# Reading an antibody interface on a NifU family protein

An arginine projects from a helix of the target, a NifU family protein from Nannocystaceae, and meets charged, polar and hydrophobic side chains on the light chain of an antibody Fv.

Target sequence: MLDGEALIERVREVLAECRPMIQQDGGDLHLLDIKDDIVHVALSGNCIGCPSSQATLKQGIEKRLRLRIPQIKGVASPQLQ

Starting Fv: VH: EVQLLESGGGLEQPGGSLRLSCVVSGFTLSKYAMNWVRQAPGKGLEWVAIIWTDPSDKYHADSVKGRFTISRDDSKNTLFLQMNNLRAEDTAVYYCTTVLVDDDGDLSNFWGQGTLVTVSS VL: DIVMTQSPLSLPVSPGEPASISCRSTQSSQNSVSLFVDWYLQKPGQSPQLLIYLNSKRLSGVPDRFSGSGSGTYFTLKISRVEAEDFGVYYCVQTLTEPDTFGQGTKLEIK

In silico complex, binder last:
Amino acid sequence: MLDGEALIERVREVLAECRPMIQQDGGDLHLLDIKDDIVHVALSGNCIGCPSSQATLKQGIEKRLRLRIPQIKGVASPQLQ
Amino acid sequence: EVQLLESGGGLEQPGGSLRLSCVVSGFTLSKYAMNWVRQAPGKGLEWVAIIWTDPSDKYHADSVKGRFTISRDDSKNTLFLQMNNLRAEDTAVYYCTTVLVDDDGDLSNFWGQGTLVTVSS
Amino acid sequence: DIVMTQSPLSLPVSPGEPASISCRSTQSSQNSVSLFVDWYLQKPGQSPQLLIYLNSKRLSGVPDRFSGSGSGTYFTLKISRVEAEDFGVYYCVQTLTEPDTFGQGTKLEIK
Repeated sequence: MLDGEALIERVREVLAECRPMIQQDGGDLHLLDIKDDIVHVALSGNCIGCPSSQATLKQGIEKRLRLRIPQIKGVASPQLQ
Repeated sequence: EVQLLESGGGLEQPGGSLRLSCVVSGFTLSKYAMNWVRQAPGKGLEWVAIIWTDPSDKYHADSVKGRFTISRDDSKNTLFLQMNNLRAEDTAVYYCTTVLVDDDGDLSNFWGQGTLVTVSS
Repeated sequence: DIVMTQSPLSLPVSPGEPASISCRSTQSSQNSVSLFVDWYLQKPGQSPQLLIYLNSKRLSGVPDRFSGSGSGTYFTLKISRVEAEDFGVYYCVQTLTEPDTFGQGTKLEIK
């Protein structure tokens, strides 16, 4: 079980692995917060008007986070609430 | 040190049932998601199901949905696949597999040796 | 489901030569988001082994002669110099959306 700074660092590592592919699509990914094992992110760039694309991307990121950090329960984004 | 061992395969008729087991050792099952993947003879890989650390959090491929159920008993270090209403196209070697993460965050991938399920009349 | 198509299905090479395997999806509604692609090798008589995850990341212990690249719906696994231990069937798999879907496999075989 990771907590505090260790959890944040491991989450940042996983998100950094995902960022190049998102940047190749003309977007970007930012960590906002980790609360109750939910990772809050912002997706930025040219996909703001594409809710289905952002939902798909969120699901893919969530799967990678949960594989690498089994205690993570999900990913949330202000754009997809 | 890490070992995944499938069992429970065999010959069955269409409409029949089998229960596969995957006994793990060398890691704590309750900490990891677990998968079933199958491979029909001479064919490629097909993902079947995943179960997360919360046992109610699971997903099945459309080809088996409603017929197969993945489950886990963490106290026995055992993953299960209940297979009902078997069809000829379910004939395959069934593997359990997982990705483990060490203390440094590095990934390792482990597969069992597989158990053969044959469905024929 | 996203269909992943590999090319070629059979790739004869001589040891010491390079090899390149491609993996592609035709799903247009999800093509605005790059797929997450992993690569597996299944050697004869063995279970599959994960080589590359997230398009380009090698697992620890995987030789650096293996490289993955690609984005969108088109992905490539390259072997800069094929060794005897590299022969077998290579599978790509997309892991962006459920269900995970494998390509049909590429058999790397001695020329």

The prefixes H: and L: mark the binder's heavy and light chains, and unprefixed residues belong to the target. Numbering runs sequentially along each chain, without an antibody numbering scheme. Every structure and binding outcome here is computed, and none is measured.

That arginine, Arg64, forms a salt bridge with L:Asp38, hydrogen-bonds to L:Thr95 and lies against L:Phe36 and L:Leu54. The light chain also covers the helical stretch from Glu17 to Asp25, while the heavy chain gathers around Arg66, Leu67 and Arg68. Each mutant is built on the baseline, the best design so far, and compared with it.

## 1. L:Ser34→Asn

L:Ser34, in CDR-L1, hydrogen-bonds to Asp25 through its side chain and backbone. The mutation is predicted to destabilize the complex and is dropped.

Asparagine gives up Asp25 to lie against Met21 and bond to its backbone. The longer side chain may fit poorly where serine sits.

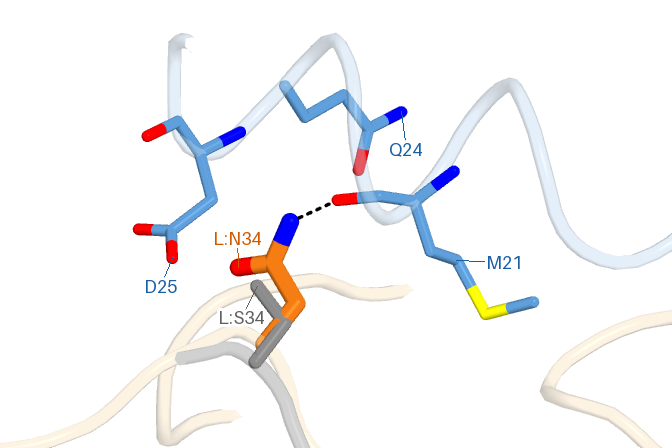
L:Ser34→Asn, with the old side chain gray, the new one orange, and the target's Met21, Gln24 and Asp25 blue. Throughout, dashed lines are the polar contacts of just the one model drawn; the text follows the consensus of the predictions, so the two can differ.

## 2. L:Lys57→Asn

L:Lys57, in CDR-L2, rests against Glu17. The mutant is expected to bind more avidly and becomes the baseline.

Asparagine also rests against Glu17, so the contacts do not explain the gain. Note that the lysine, despite its opposite charge, has no modelled salt bridge to lose.

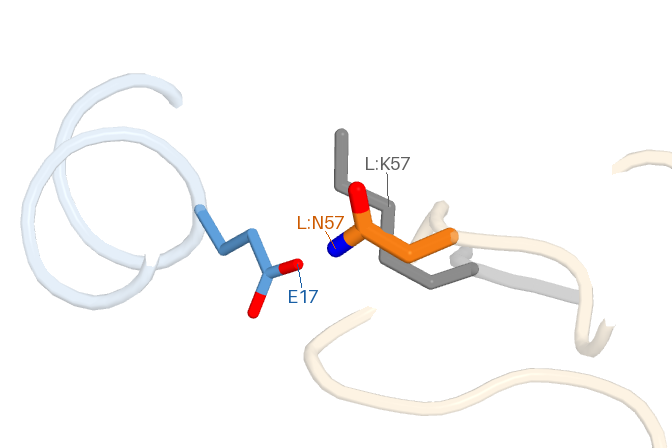
L:Lys57→Asn beside Glu17.

## 3. L:Glu98→Leu

L:Glu98, in CDR-L3, forms a salt bridge with Lys63. The leucine variant is a weaker predicted binder and is set aside.

Leucine still touches Lys63 but cannot pair with its charge, which probably accounts for the loss. The hydrogen bond from L:Ser34 to Asp25 also disappears.

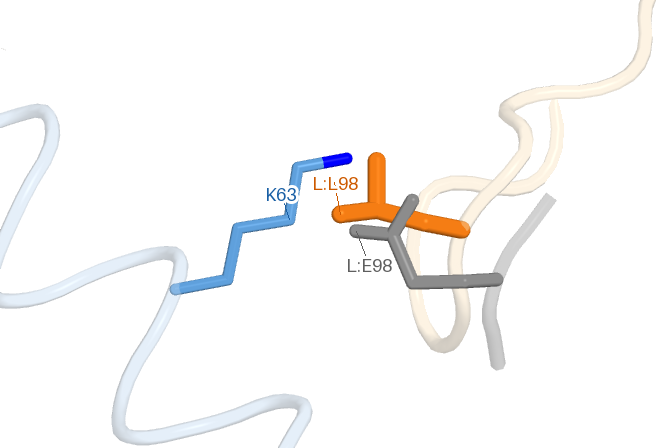
L:Glu98→Leu beside Lys63.

## 4. L:Ser34→Phe

An aromatic ring replaces the hydroxyl that bonds to Asp25. This greatly destabilizes the modelled complex, so serine stays.

Phenylalanine presses against Ile22, Asp25 and Leu57. L:Phe36 gains Cys18, but L:Val33 loses Ser53 and Leu57, suggesting that the bulk displaces the loop.

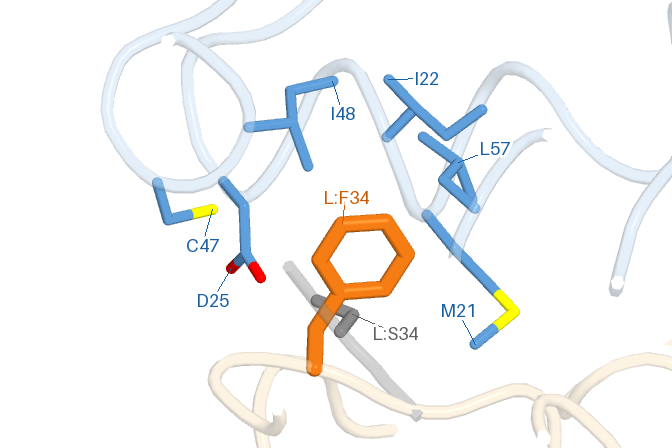
L:Ser34→Phe among Met21, Ile22, Asp25, Cys47, Ile48 and Leu57.

## 5. H:Asp104→Glu

H:Asp104, in CDR-H3, only grazes Arg10. The mutant is expected to bind about as avidly as the baseline, which stands.

Glutamate keeps the charge and adds reach, yet finds no steady partner. This side chain probably contributes little in either form.

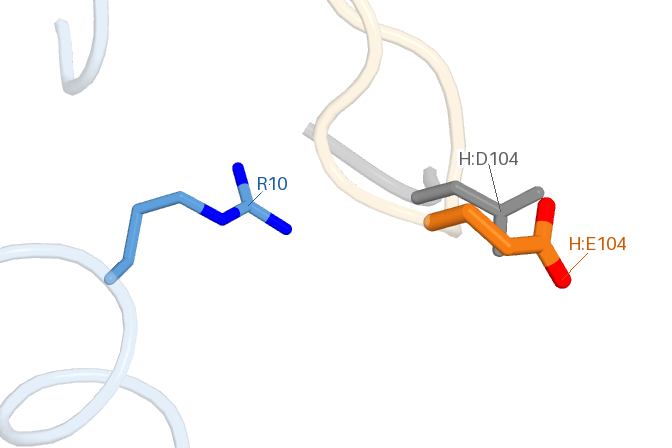
H:Asp104→Glu near Arg10.

## 6. H:Ile50→Trp

H:Ile50, in CDR-H2, has no consistent contact with the target. The tryptophan variant is computed to be a weaker binder and is dropped.

The ring does reach Lys63. Its bulk may disturb the surroundings of that lysine, which already meets H:Trp52, L:Glu98 and L:Asp100, although no lost contact confirms this.

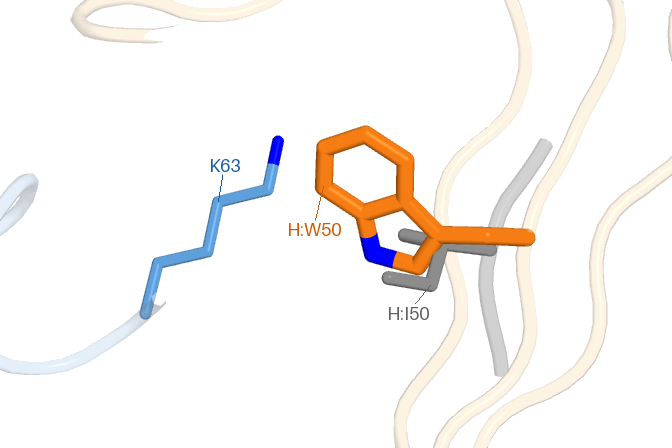
H:Ile50→Trp beside Lys63.

## 7. H:Asp57→Tyr

H:Asp57, also in CDR-H2, forms a salt bridge with Arg66. Tyrosine is predicted to destabilize the complex severely, and aspartate is retained.

The mutant cannot be placed reliably on the target, so its contacts are unknown. Replacing the arginine's compact charge partner with a large neutral ring is a plausible cause.

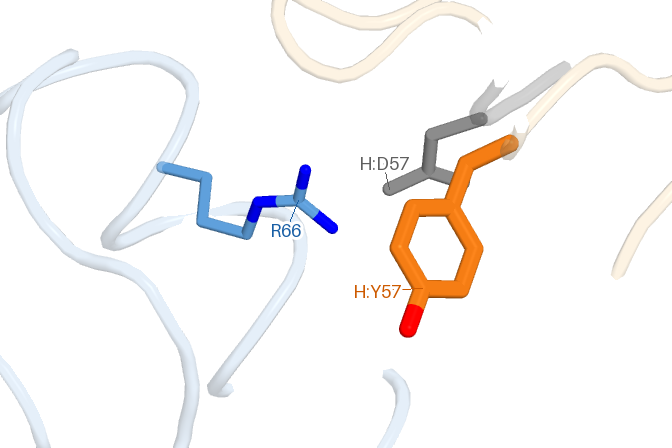
H:Asp57→Tyr with Arg66.

## 8. L:Ser34→Ala

Alanine removes the serine hydroxyl that bonds to Asp25. The mutant is expected to bind about as avidly as the baseline and is not carried forward.

Alanine has no steady target contact. L:Leu35 gains Met21, L:Phe36 trades Leu57 for Cys18, and L:Val33 loses Ser53 and Leu57. Read alongside asparagine and phenylalanine, this suggests that small size matters more here than the hydrogen bond.

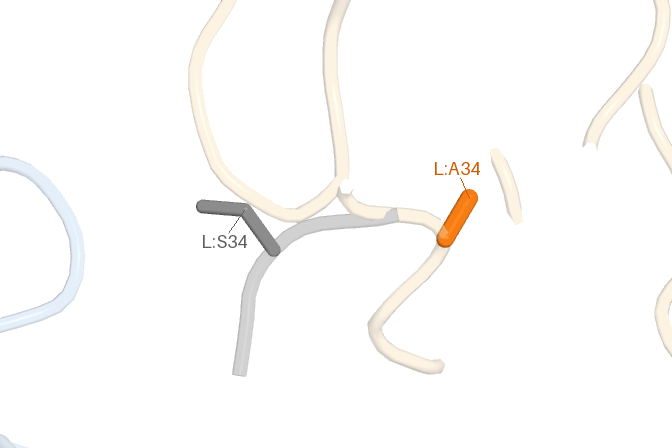
L:Ser34→Ala, with the old binder laid onto the new pose and no target residue close enough to draw.

## 9. H:Lys31→Trp

H:Lys31, in CDR-H1, brushes Pro70 in a target loop. The tryptophan variant is a weaker predicted binder, so lysine stays.

The ring merely skims Met1 and Pro70. It may leave a large hydrophobic surface exposed, but such faint contacts offer no firm explanation.

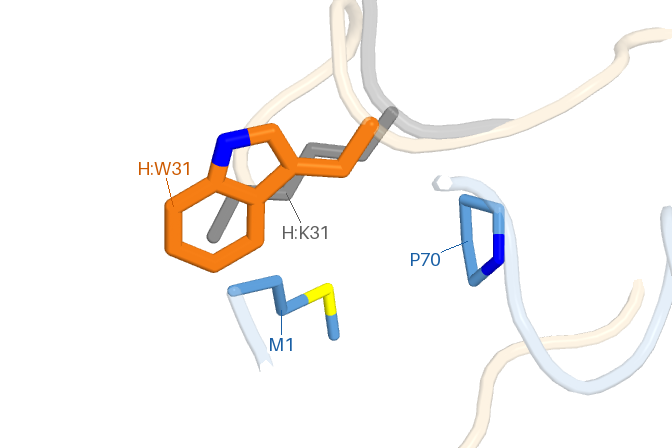
H:Lys31→Trp near Met1 and Pro70.

## 10. L:Ser29→Asn

L:Ser29, in CDR-L1, has no steady partner on the target. The mutation destabilizes the modelled complex and is discarded.

Asparagine finds no partner either, so the contacts leave this result unexplained. An effect on loop shape is possible.

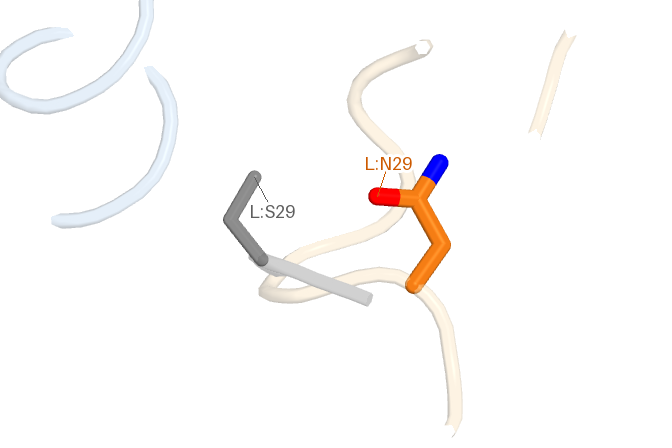
L:Ser29→Asn, with the old binder superimposed on the new pose and no target residue near enough to show.

## 11. L:Ser34→Asn

The serine that bonds to Asp25 again becomes asparagine, now on a baseline carrying L:Asn57. The mutant is expected to bind far less avidly and is dropped.

As before, asparagine leaves Asp25 for Met21 and its backbone. The repeated loss supports the idea that this position suits small side chains.

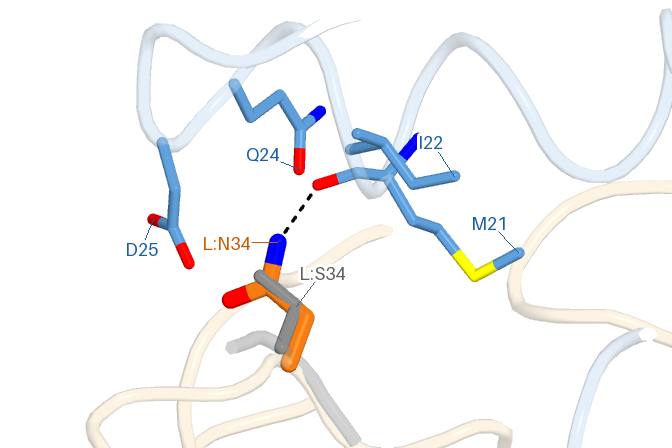
L:Ser34→Asn among Met21, Ile22, Gln24 and Asp25.

## 12. L:Ser32→Asn

L:Ser32, in CDR-L1, makes glancing contact with Asp25. The asparagine variant is a stronger predicted binder, so the baseline now carries L:Asn32 alongside L:Asn57.

Asparagine likewise only grazes Asp25, which does not explain the gain. It might favor a loop conformation that presents its neighbors better.

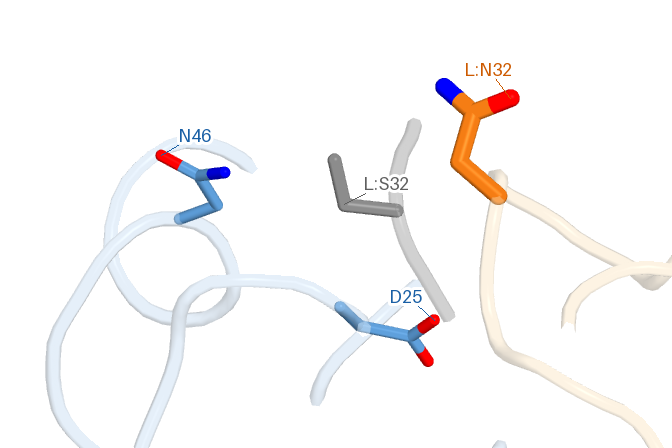
L:Ser32→Asn near Asp25 and Asn46.

## 13. L:Asp38→Leu

L:Asp38, in CDR-L1, supplies the salt bridge to Arg64. Leucine is predicted to destabilize the complex greatly, and aspartate stays.

No trustworthy bound arrangement emerges. Leucine is similar in shape to aspartate but nonpolar, so it probably leaves the closely surrounded arginine without a countercharge.

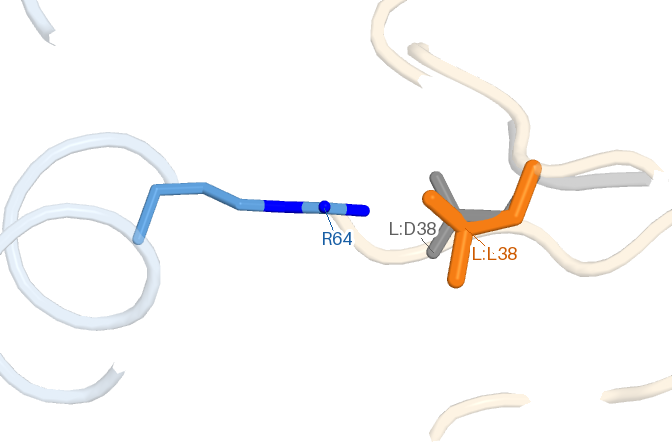
L:Asp38→Leu with Arg64, the mutant laid onto the earlier design's pose.

## 14. L:Leu96→Ser

L:Leu96, in CDR-L3, sits against Thr56. The mutant is expected to bind less avidly than the baseline and is set aside.

Serine only brushes Thr56, Gln59 and Gly60, and L:Asn31 loses the hydrogen bonds and packing it has with Ser52 in the baseline. Leucine's bulk may both cover Thr56 and help position CDR-L1.

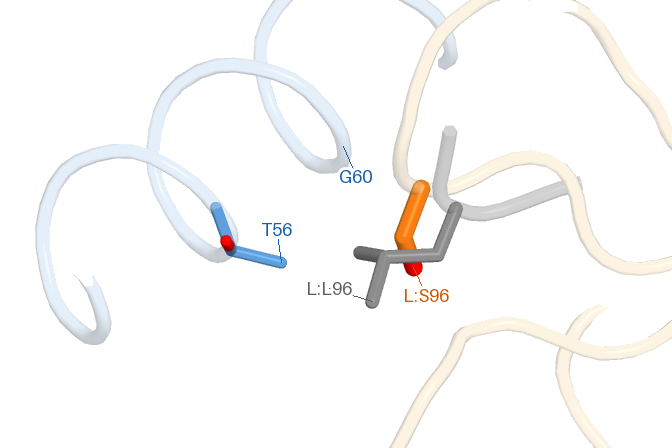
L:Leu96→Ser near Thr56 and Gly60.

## 15. L:Leu96→Arg

A long, charged side chain replaces the same leucine against Thr56. This variant is computed to be a much weaker binder, so leucine remains.

Arginine touches Thr56 and Leu57, bonds to the Ser53 backbone and makes a backbone-to-backbone hydrogen bond with Gly60. L:Ser34 gains Met21 and L:Glu98 gains Gln59, yet L:Asn31 again loses Ser52. The new contacts apparently cannot replace the fit that a medium-sized hydrophobic residue provides.

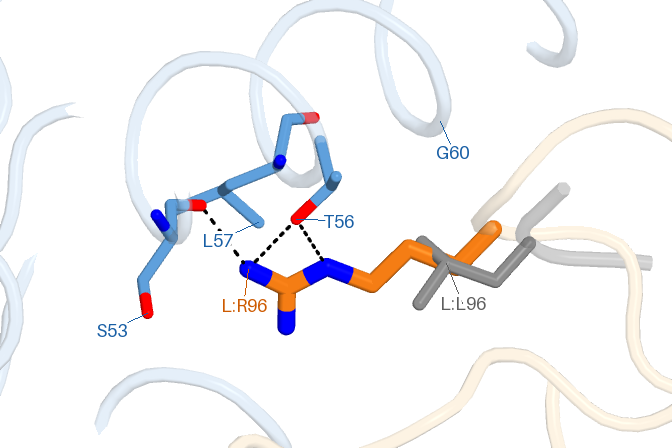
L:Leu96→Arg among Ser53, Thr56, Leu57 and Gly60.

## The final design and what the target favors

The best design is mutant 12, carrying L:Lys57→Asn and L:Ser32→Asn. It is predicted to bind far better than the starting Fv, with moderate confidence in the modelled interface.

Final Fv: VH: EVQLLESGGGLEQPGGSLRLSCVVSGFTLSKYAMNWVRQAPGKGLEWVAIIWTDPSDKYHADSVKGRFTISRDDSKNTLFLQMNNLRAEDTAVYYCTTVLVDDDGDLSNFWGQGTLVTVSS VL: DIVMTQSPLSLPVSPGEPASISCRSTQSSQNNVSLFVDWYLQKPGQSPQLLIYLNSNRLSGVPDRFSGSGSGTYFTLKISRVEAEDFGVYYCVQTLTEPDTFGQGTKLEIK

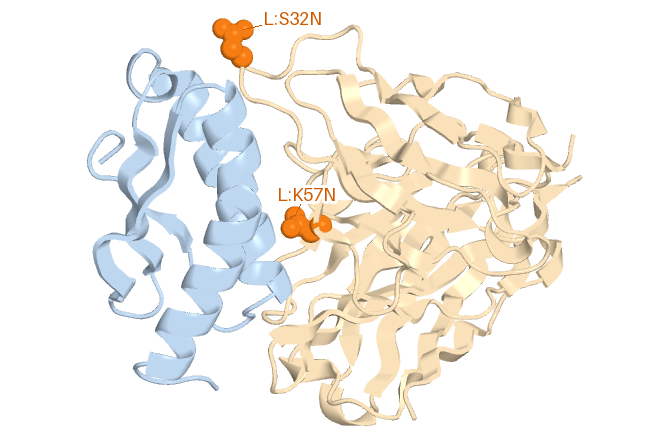
The whole final complex, with the target pale blue, the binder pale orange, and the side chains from L:Ser32→Asn and L:Lys57→Asn as orange spheres.

The predictions favor acidic partners for the target's basic helix: L:Asp38 for Arg64, H:Asp57 for Arg66 and L:Glu98 for Lys63, which also pairs with L:Asp100. Around these, L:Phe36 and L:Leu54 cover Met21 and Arg64, H:Trp52 lies across Lys63, Arg66 and Leu67, CDR-H3 meets Arg68, and L:Asn31 bonds to Ser52 and Ser53. These supporting residues and L:Asp100 are untested by mutation.

The models also prefer a small side chain at L:34, leucine at L:96, and asparagine at L:32 and L:57, although the asparagines' advantage is unexplained. They argue against replacing the salt-bridging acids with neutral residues, adding bulk at L:34 or H:50, and assuming that peripheral positions such as H:31 and L:29 are free to change.